Client: The target is an Arm DNA-binding domain-containing protein from Alteromonadales, and the sequence may be just one domain of it. Such domains are best known from integrases, where they help grip DNA. Target sequence: MALKAAQIKGLTCPQGQKQKKEYDSNGLYLLIKNTGGQLWRFRYKYGGKHKEMALGKYPSVTLGVAREKAEAARSLLANGIDPMFKRKQQSINRLTRI
The starting binder is an antibody Fv, heavy-chain then light-chain variable domain: VH: EVQLVESGGGLVKPGGSLKLSCAASGFTFNDYSMSWVRQSPEKRLEWVATITSLGASTYYPDSVKGRFTISRDNAKNTLYLQMSSLRSDDTAIYYCTRGLPLGFTPEYWGQGTILTVSS VL: DIVVTQSPKFMSTSAGDRVSITCKARQDIETDLNWYQQKPGQSPKLLIYRASKRHTGVPDRFTGSGSGTDFTLTISSVQSEDVADYFCQQFVDIIRTFGAGTKLELK

Predicted structure:
Amino acid sequence: MALKAAQIKGLTCPQGQKQKKEYDSNGLYLLIKNTGGQLWRFRYKYGGKHKEMALGKYPSVTLGVAREKAEAARSLLANGIDPMFKRKQQSINRLTRI
Amino acid sequence: EVQLVESGGGLVKPGGSLKLSCAASGFTFNDYSMSWVRQSPEKRLEWVATITSLGASTYYPDSVKGRFTISRDNAKNTLYLQMSSLRSDDTAIYYCTRGLPLGFTPEYWGQGTILTVSS
Amino acid sequence: DIVVTQSPKFMSTSAGDRVSITCKARQDIETDLNWYQQKPGQSPKLLIYRASKRHTGVPDRFTGSGSGTDFTLTISSVQSEDVADYFCQQFVDIIRTFGAGTKLELK
Repeated sequence: MALKAAQIKGLTCPQGQKQKKEYDSNGLYLLIKNTGGQLWRFRYKYGGKHKEMALGKYPSVTLGVAREKAEAARSLLANGIDPMFKRKQQSINRLTRI
Repeated sequence: EVQLVESGGGLVKPGGSLKLSCAASGFTFNDYSMSWVRQSPEKRLEWVATITSLGASTYYPDSVKGRFTISRDNAKNTLYLQMSSLRSDDTAIYYCTRGLPLGFTPEYWGQGTILTVSS
Repeated sequence: DIVVTQSPKFMSTSAGDRVSITCKARQDIETDLNWYQQKPGQSPKLLIYRASKRHTGVPDRFTGSGSGTDFTLTISSVQSEDVADYFCQQFVDIIRTFGAGTKLELK
């Protein structure tokens, strides 16, 4: 069941657990740490292996922004491109821009 | 500079079809999502379609789903909107838009092309 | 679809005045709201991203604020080039929706 912004405000990590995953849709979830940190993660398969990529911290990265980032990653996957590799390549290209 | 130039608008009778084009330049077309947004004669804005950077996913509101098809030709740096079963309430200026990096929010807008659906 | 409602529809003001335009979402959308400016005869332009971030080249007299359901665009000292229609737009959902717009005129 997809998340709603109002629901996120009430989510906590249960006592006795280090973290909890709260799923939105199609591999996107919010990781809620017992320390209070909340991190957007996108889980996917590439080359027959399970992979995950960080999409940023809540609330700096909001539900709408996280969904857009996940959809961009899914589009790359559908075309056979590892979104983690594309992110790394884009970072290298910025660093060589002088 | 980013340039988006729409074409293909015109006068069409209800039930008709029309294909819009948008020529893009000044950026790496394959890196960006693209959208169509329309503006009615009453100046209301409505998002119409989005296509991801490599064309793998498309999205539509219920108002046009099943009648409109967004597509792109990344070799020609061109965005398209195929429209069919046109109705009078499809009359609008149709804008080609480029999304923000890694997102779908329209950042740059073309000048628009006018579609009139009238008997 | 997530409805966003703008007010006022129409505003007439004097140069140098402070004005505010509101956008209300029917449900919590955090800060997933943009503002667009459309000057007469022009295409819309992105003004404010994610409730409060000015897009490149936007003067600091434009300030976006709010979160959750209530959002405000403020122009601290209106100038003649600010005569335009202003639209809010939510993006918390893949189905984007725009407000109906606010027309700003000078007296």
Where does it sit?

Consultant: Mostly on the target's helix from Leu63 to Asn79. The heavy-chain covers the later part, around Glu71, Ser75 and Asn79. The light-chain covers the beginning, plus the loop from Tyr58 to Thr62 and a nearby helix carrying Ala5 and Lys9. Antibody residues are numbered sequentially along each chain. Structures and binding outcomes here are all computed, not measured, so experiments could disagree.

Client: Round one combines heavy-chain Y59V in CDR-H2 with light-chain D32S/R50Y in CDR-L1 and CDR-L2. Would you expect this to destabilise the complex?

Consultant: Yes, the complex is likely destabilised, and by a large margin, so the incumbent stays. In the incumbent, Tyr59 hydrogen-bonds to target Glu71 and rests against it. Asp32 bonds to Thr62 and the backbone of Gly64, while Arg50 bonds to the backbone of Ser60 and lies on Val65. The variant has no trustworthy modelled pose, so its new contacts can't be read. One plausible factor is that Val59 cannot hydrogen-bond through its side chain, but the three mutations can't be separated.

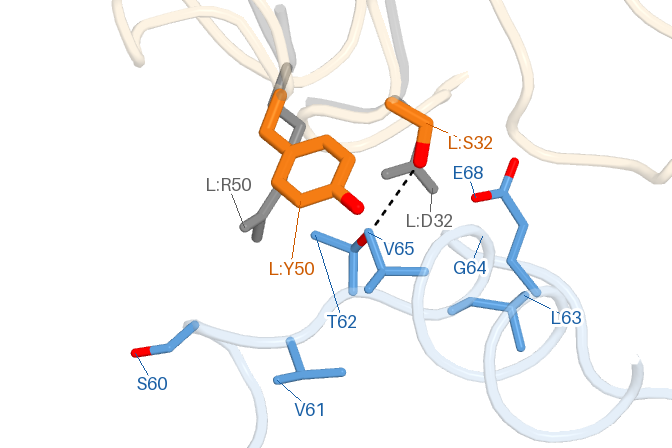
Light-chain D32S/R50Y near target Ser60, Thr62, Gly64 and Val65, with old side chains gray, new ones orange and target residues blue. Each close-up shows one of several predicted models, with close polar atoms joined by dashes; some don't hold up in repeat predictions, and the text doesn't count them.

Client: Next, heavy-chain S53K in CDR-H2 with light-chain E30Y/D32L in CDR-L1. Helps, hurts, or neutral?

Consultant: Hurts, by a wide predicted margin; the incumbent is unchanged. Ser53 has no lasting target contact to lose. Glu30 does: it touches Ala5, Tyr58 and Thr62, and bonds to Tyr58 and the backbone of Leu63. Asp32 again holds Thr62 and Gly64. The variant's pose is unreliable, but Leu32 cannot make side-chain hydrogen bonds, which may contribute.

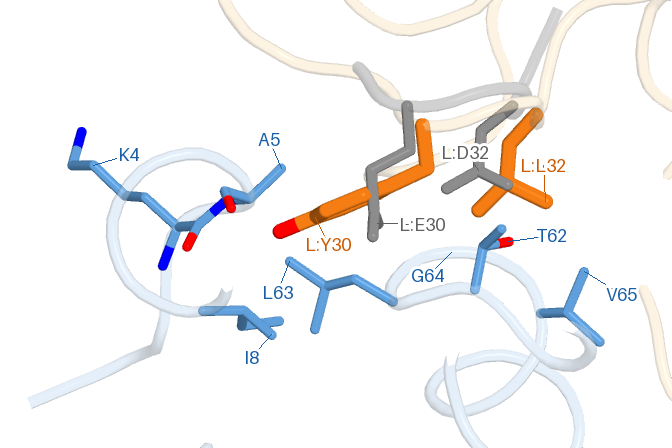
Light-chain E30Y/D32L, laid onto the earlier design's pose, near target Ala5, Thr62, Leu63 and Gly64.

Client: Now heavy-chain T52N in CDR-H2 with light-chain E30D/V92T in CDR-L1 and CDR-L3. Does binding stay intact, or change?

Consultant: It changes for the better, by a plain predicted margin, and this variant becomes the incumbent. Asn52 keeps Thr52's hydrogen bond and contact with Ser75. Thr92 keeps Val92's place on Leu63 and its backbone hydrogen bond to Arg67. Asp30 gives up Tyr58 and Ala5 but forms a salt bridge with Lys9 while still touching Thr62. That opposite-charge pairing may help, though credit belongs to the set. Nearby, Ser53 and the backbone of Leu54 gain hydrogen bonds to Ser75, while Ala56 loses contact with it.

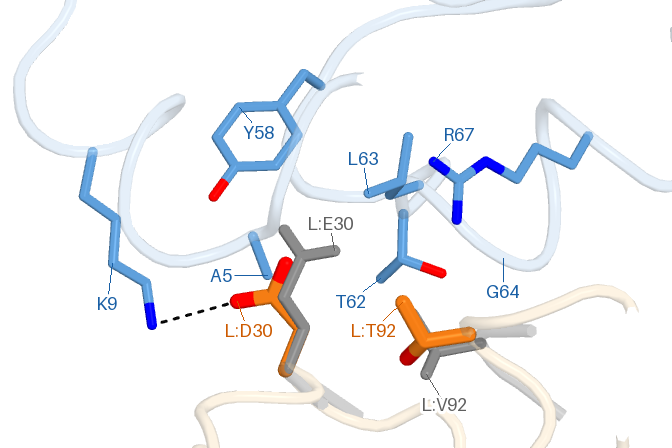
Light-chain E30D/V92T near target Lys9, Tyr58, Thr62, Leu63 and Arg67.

Client: Then heavy-chain N30H/D31F/L102G, two in CDR-H1 and one in CDR-H3. True or false: this variant would outperform the incumbent?

Consultant: False, the two are predicted to tie, and the incumbent stays. Neither residue 30 nor 31 has a lasting target contact, before or after. Leu102 only brushes Glu68, Lys69 and Ala72; Gly102 loses the touch on Ala72. The likely reason is that these side chains carry little of the interface in this pose.

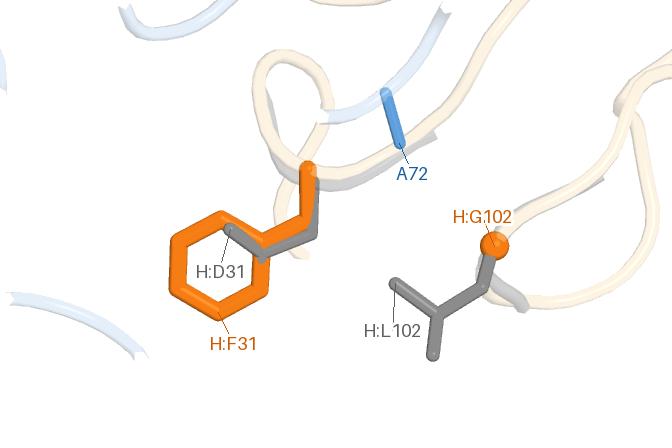
Heavy-chain D31F/L102G, with target Ala72 shown.

Client: Next is heavy-chain Y59F/L102Q, in CDR-H2 and CDR-H3, with light-chain F91Y in CDR-L3. Would it destabilise the complex?

Consultant: Yes, the complex is likely destabilised, plainly rather than drastically. The incumbent stays. Phe59 still rests on Glu71 but loses the hydrogen bond, as expected without tyrosine's hydroxyl. Tyr91 keeps Gly64 but loses Phe91's contact with Val65 and Glu68. Gln102 makes only glancing contacts, as Leu102 did, and the backbone hydrogen bond from Phe104 to Glu68 disappears. The cost can't be divided among the three.

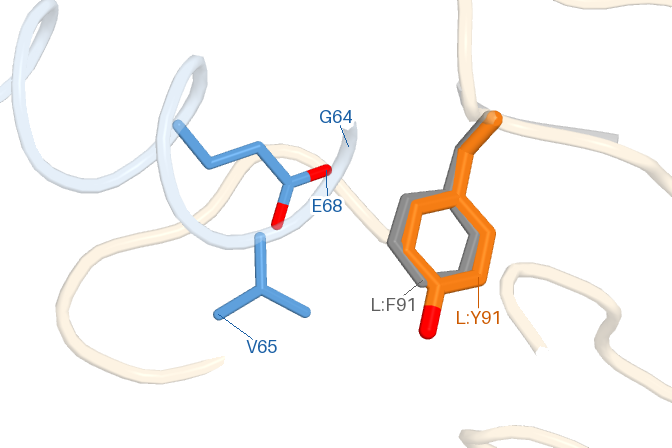
Light-chain F91Y near target Gly64, Val65 and Glu68.

Client: What about heavy-chain Y59T in CDR-H2 with light-chain D30E/R50Y in CDR-L1 and CDR-L2? Helps, hurts, or neutral?

Consultant: Hurts, with a large predicted loss, so the incumbent remains. At stake are Tyr59's hold on Glu71, Asp30's salt bridge with Lys9 and contact with Thr62, and Arg50's grip on Ser60 and Val65. No dependable pose shows what replaces them. Tyrosine's lack of arginine's positive charge may matter at residue 50, but this round doesn't isolate it.

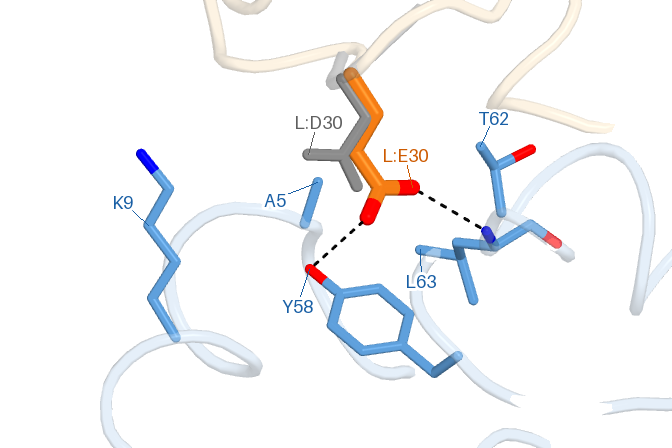
Light-chain D30E near target Lys9, Tyr58, Thr62 and Leu63.

Client: Heavy-chain G103P in CDR-H3 joins light-chain I29W/T92D in CDR-L1 and CDR-L3. Is binding left intact, or changed?

Consultant: Changed for the worse, and heavily, by prediction. The incumbent stays. Gly103 and Ile29 had only slight contacts, with Glu68 and Ala5 respectively. Thr92 mattered more, sitting on Leu63 and bonding through its backbone to Arg67. The variant's pose can't be relied on; one possible problem is placing aspartate's charge against greasy Leu63.

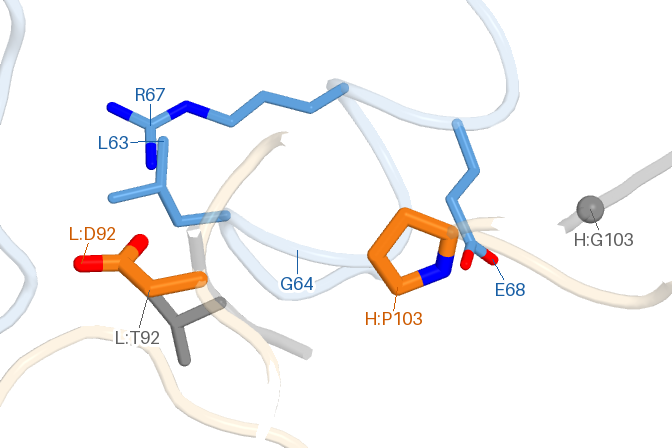
Heavy-chain G103P and light-chain T92D, laid onto the earlier design's pose, near target Leu63, Arg67 and Glu68.

Client: Now heavy-chain D31F/P101F, in CDR-H1 and CDR-H3, with light-chain K53P in CDR-L2. True or false: it would outperform the incumbent?

Consultant: True, it is predicted to outperform it by a plain margin, and it takes over as the incumbent. None of the three original residues had a lasting contact. The modelled binder now settles differently: Phe31 lies against Asn79 and Ile81 and makes a backbone hydrogen bond to Ser75, while Phe101 rests on Arg97. Pro53 still touches nothing steadily. Asn30 gains backbone and side-chain hydrogen bonds to Asn79, and Leu54 moves from Asn79 to Ala78. Asn52 loses its contact with Ser75. A greasy ring probably suits Ile81 better than an acid, but the gain belongs to the combination.

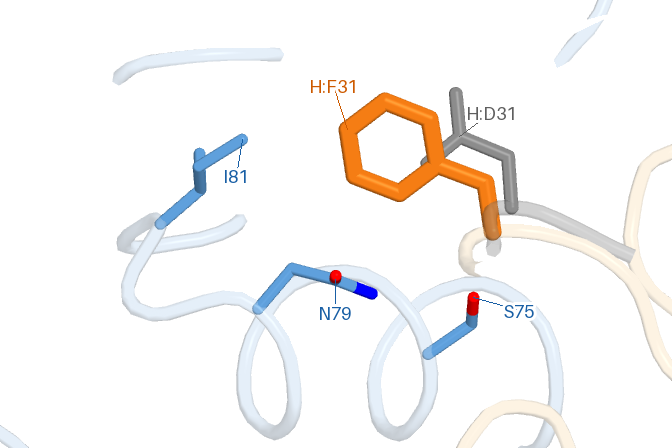
Heavy-chain D31F near target Ser75, Asn79 and Ile81, with the old binder laid onto the new pose.

Client: Against that design, heavy-chain N30H/L102G, in CDR-H1 and CDR-H3, with light-chain R54G in CDR-L2. Would this destabilise the complex?

Consultant: Yes, the complex is likely destabilised, and severely; the incumbent stays. In the shifted pose, Leu102 sits among Ala72, Ser75, Leu76 and Leu95. Gly102 loses all that, leaving a backbone-to-backbone hydrogen bond with Ala72. His30 keeps the backbone bond to Asn79 but not the side-chain one, and residue 54 has no lasting contact either way. Losing leucine's greasy bulk is a reasonable suspect, though not an isolated one.

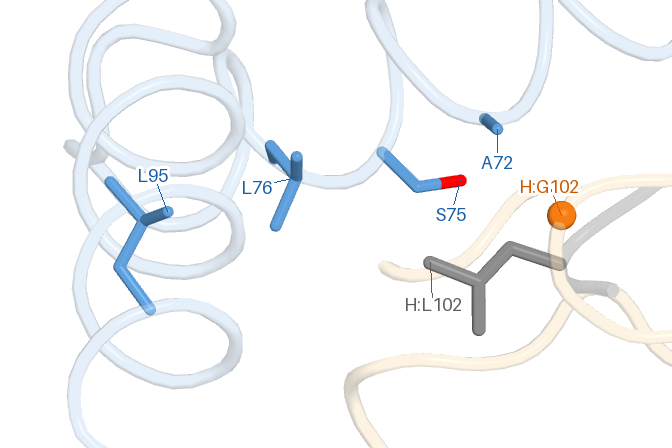
Heavy-chain L102G near target Ala72, Ser75, Leu76 and Leu95.

Client: Next, heavy-chain F101E/T105S in CDR-H3 with light-chain R50Q in CDR-L2. Helps, hurts, or neutral?

Consultant: Hurts, again by a large predicted margin, and the incumbent holds. Glu101 leaves Arg97 and only grazes Gln90. Ser105 loses both the backbone and side-chain hydrogen bonds that Thr105 made to Glu68. Gln50 loses Arg50's bonds to the backbones of Ser60 and Ile98, keeping only light touches on Ser60, Thr62 and Val65. Glutamine's shorter, uncharged side chain may explain that weaker grip, but all three sites lost contacts.

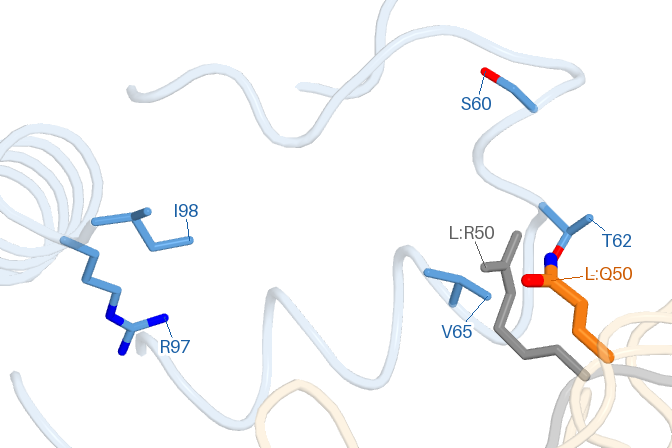
Light-chain R50Q near target Ser60, Thr62, Val65 and Ile98.

Client: Then heavy-chain N30Y/L100W/F104Y, one in CDR-H1 and two in CDR-H3. Intact, or changed?

Consultant: Changed for the worse, with a large predicted drop. The incumbent stays. Tyr30 loses both of Asn30's hydrogen bonds to Asn79, perhaps because its larger side chain fits poorly there. Trp100 loses a faint touch on Glu68. Tyr104 still rests on Glu71 but no longer makes the backbone hydrogen bond to Glu68. Which mutation costs most is unresolved.

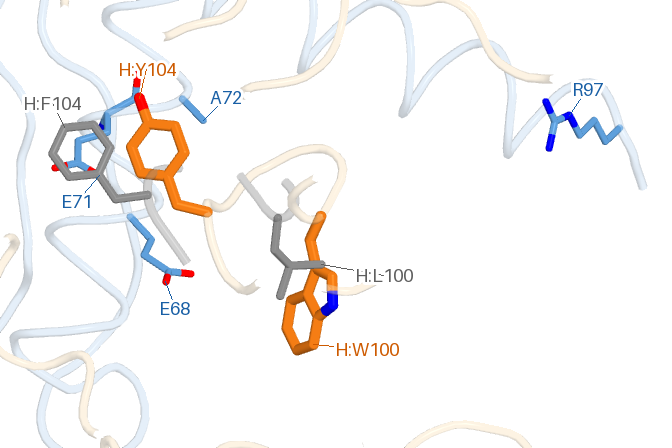
Heavy-chain L100W/F104Y near target Glu68, Glu71, Ala72 and Arg97.

Client: Heavy-chain N52T in CDR-H2 comes with light-chain D30E/I94L in CDR-L1 and CDR-L3. True or false: this outperforms the incumbent?

Consultant: False, it is predicted to underperform, by a plain margin, so the incumbent stays. Residue 52 grazes Glu71 either way, and Leu94 adds only a light touch on Arg67. The clearest change is at residue 30, where Glu30 bonds to Tyr58 and keeps Thr62 but loses the salt bridge with Lys9. That lost charge pairing may account for some of the drop.

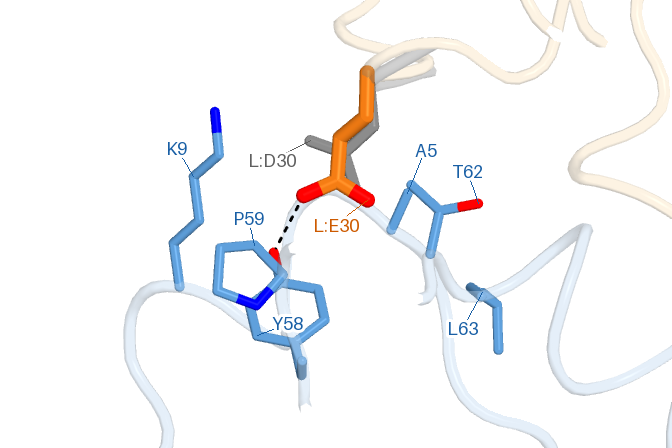
Light-chain D30E near target Lys9, Tyr58, Thr62 and Leu63.

Client: Now heavy-chain F31E in CDR-H1 with light-chain D28L/D30W in CDR-L1. Would it destabilise the complex?

Consultant: Yes, the complex is likely destabilised, by a large margin, and the incumbent stays. Phe31 had been lying on Asn79 and Ile81, while Asp28 and Asp30 both formed salt bridges with Lys9. The variant's modelled pose is too uncertain to read. Removing both negative charges beside Lys9 is a likely cost, with the loss of Phe31 another candidate.

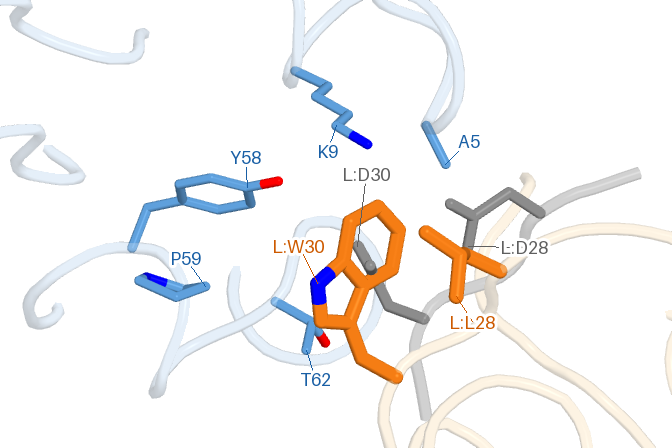
Light-chain D28L/D30W near target Ala5, Lys9, Tyr58 and Thr62.

Client: Next, heavy-chain Y32M/F104L, in CDR-H1 and CDR-H3, with light-chain D93Q in CDR-L3. Helps, hurts, or neutral?

Consultant: Hurts, by a plain predicted margin; the incumbent is kept. Met32 loses a light touch on Ser75. Leu104 retains the contact with Glu71 and the backbone hydrogen bond to Glu68, and Gln93 still grazes Arg67. Elsewhere, Arg50 loses its bond to Ser60. These contacts explain the drop only partly.

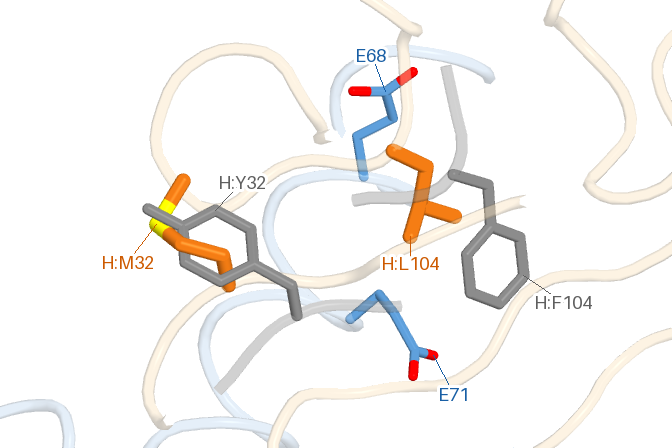
Heavy-chain Y32M/F104L near target Glu68 and Glu71.

Client: Last, heavy-chain N30H/N52T/L54I, across CDR-H1 and CDR-H2. Intact, or changed?

Consultant: Changed for the better, by a plain predicted margin, and this becomes the incumbent. His30 keeps the backbone hydrogen bond to Asn79 but loses the side-chain one. Thr52 still grazes Glu71, and Ile54 stays on Ala78 as Leu54 did. The contacts don't explain the gain, and no single mutation can claim it.

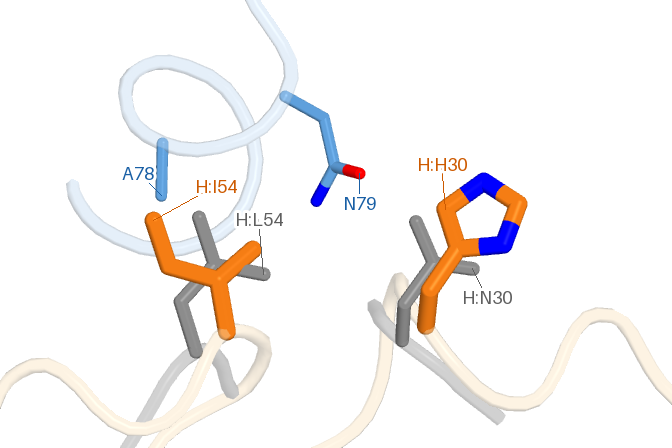
Heavy-chain N30H/L54I near target Ala78 and Asn79.

Client: So which design finishes on top?

Consultant: This last one, predicted to bind far better than the start. It carries heavy-chain N30H/D31F/L54I/P101F and light-chain E30D/K53P/V92T; heavy-chain residue 52 is back to its original threonine. Final design: VH: EVQLVESGGGLVKPGGSLKLSCAASGFTFHFYSMSWVRQSPEKRLEWVATITSIGASTYYPDSVKGRFTISRDNAKNTLYLQMSSLRSDDTAIYYCTRGLFLGFTPEYWGQGTILTVSS VL: DIVVTQSPKFMSTSAGDRVSITCKARQDIDTDLNWYQQKPGQSPKLLIYRASPRHTGVPDRFTGSGSGTDFTLTISSVQSEDVADYFCQQFTDIIRTFGAGTKLELK

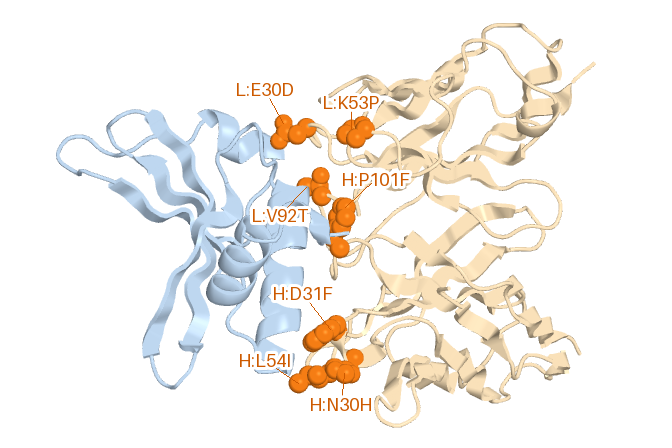
The whole final complex, with the target pale blue, the binder pale orange and side chains that differ from the start as orange spheres.

Client: What does this target want from a binder?

Consultant: The predictions favor a light-chain that puts acids at residues 28 and 30 beside Lys9. At 30, aspartate makes that salt bridge where glutamate does not. They also favor Asp32 bonding to Thr62 and Gly64, and Arg50 reaching Ser60 and Val65; every set replacing either residue fell far behind. Phe91 covers Gly64, Val65 and Glu68, and a small, uncharged residue 92 suits Leu63. Arg96 pairs with Glu68, though no round tests it.

On the heavy-chain, Phe31 suits Ser75, Asn79 and Ile81, but only in a pose that reaches them. Leu102 fills the space by Ala72, Ser75 and Leu76; glycine there tied before leucine was engaged and came with a large loss afterwards. Leucine or isoleucine at 54 fits Ala78, while Phe104 and Thr105 hold Glu68 and Glu71. Asparagine or histidine works at 30, and tyrosine looks riskier. Tyr59 seems worth keeping, although its bond to Glu71 is absent from the final interface.

The pattern to avoid is uncharged residues beside Lys9, a shortened residue 50, or an acid at heavy-chain 31 or light-chain 92. Since mutations always came in groups, these are leads, not proven single effects.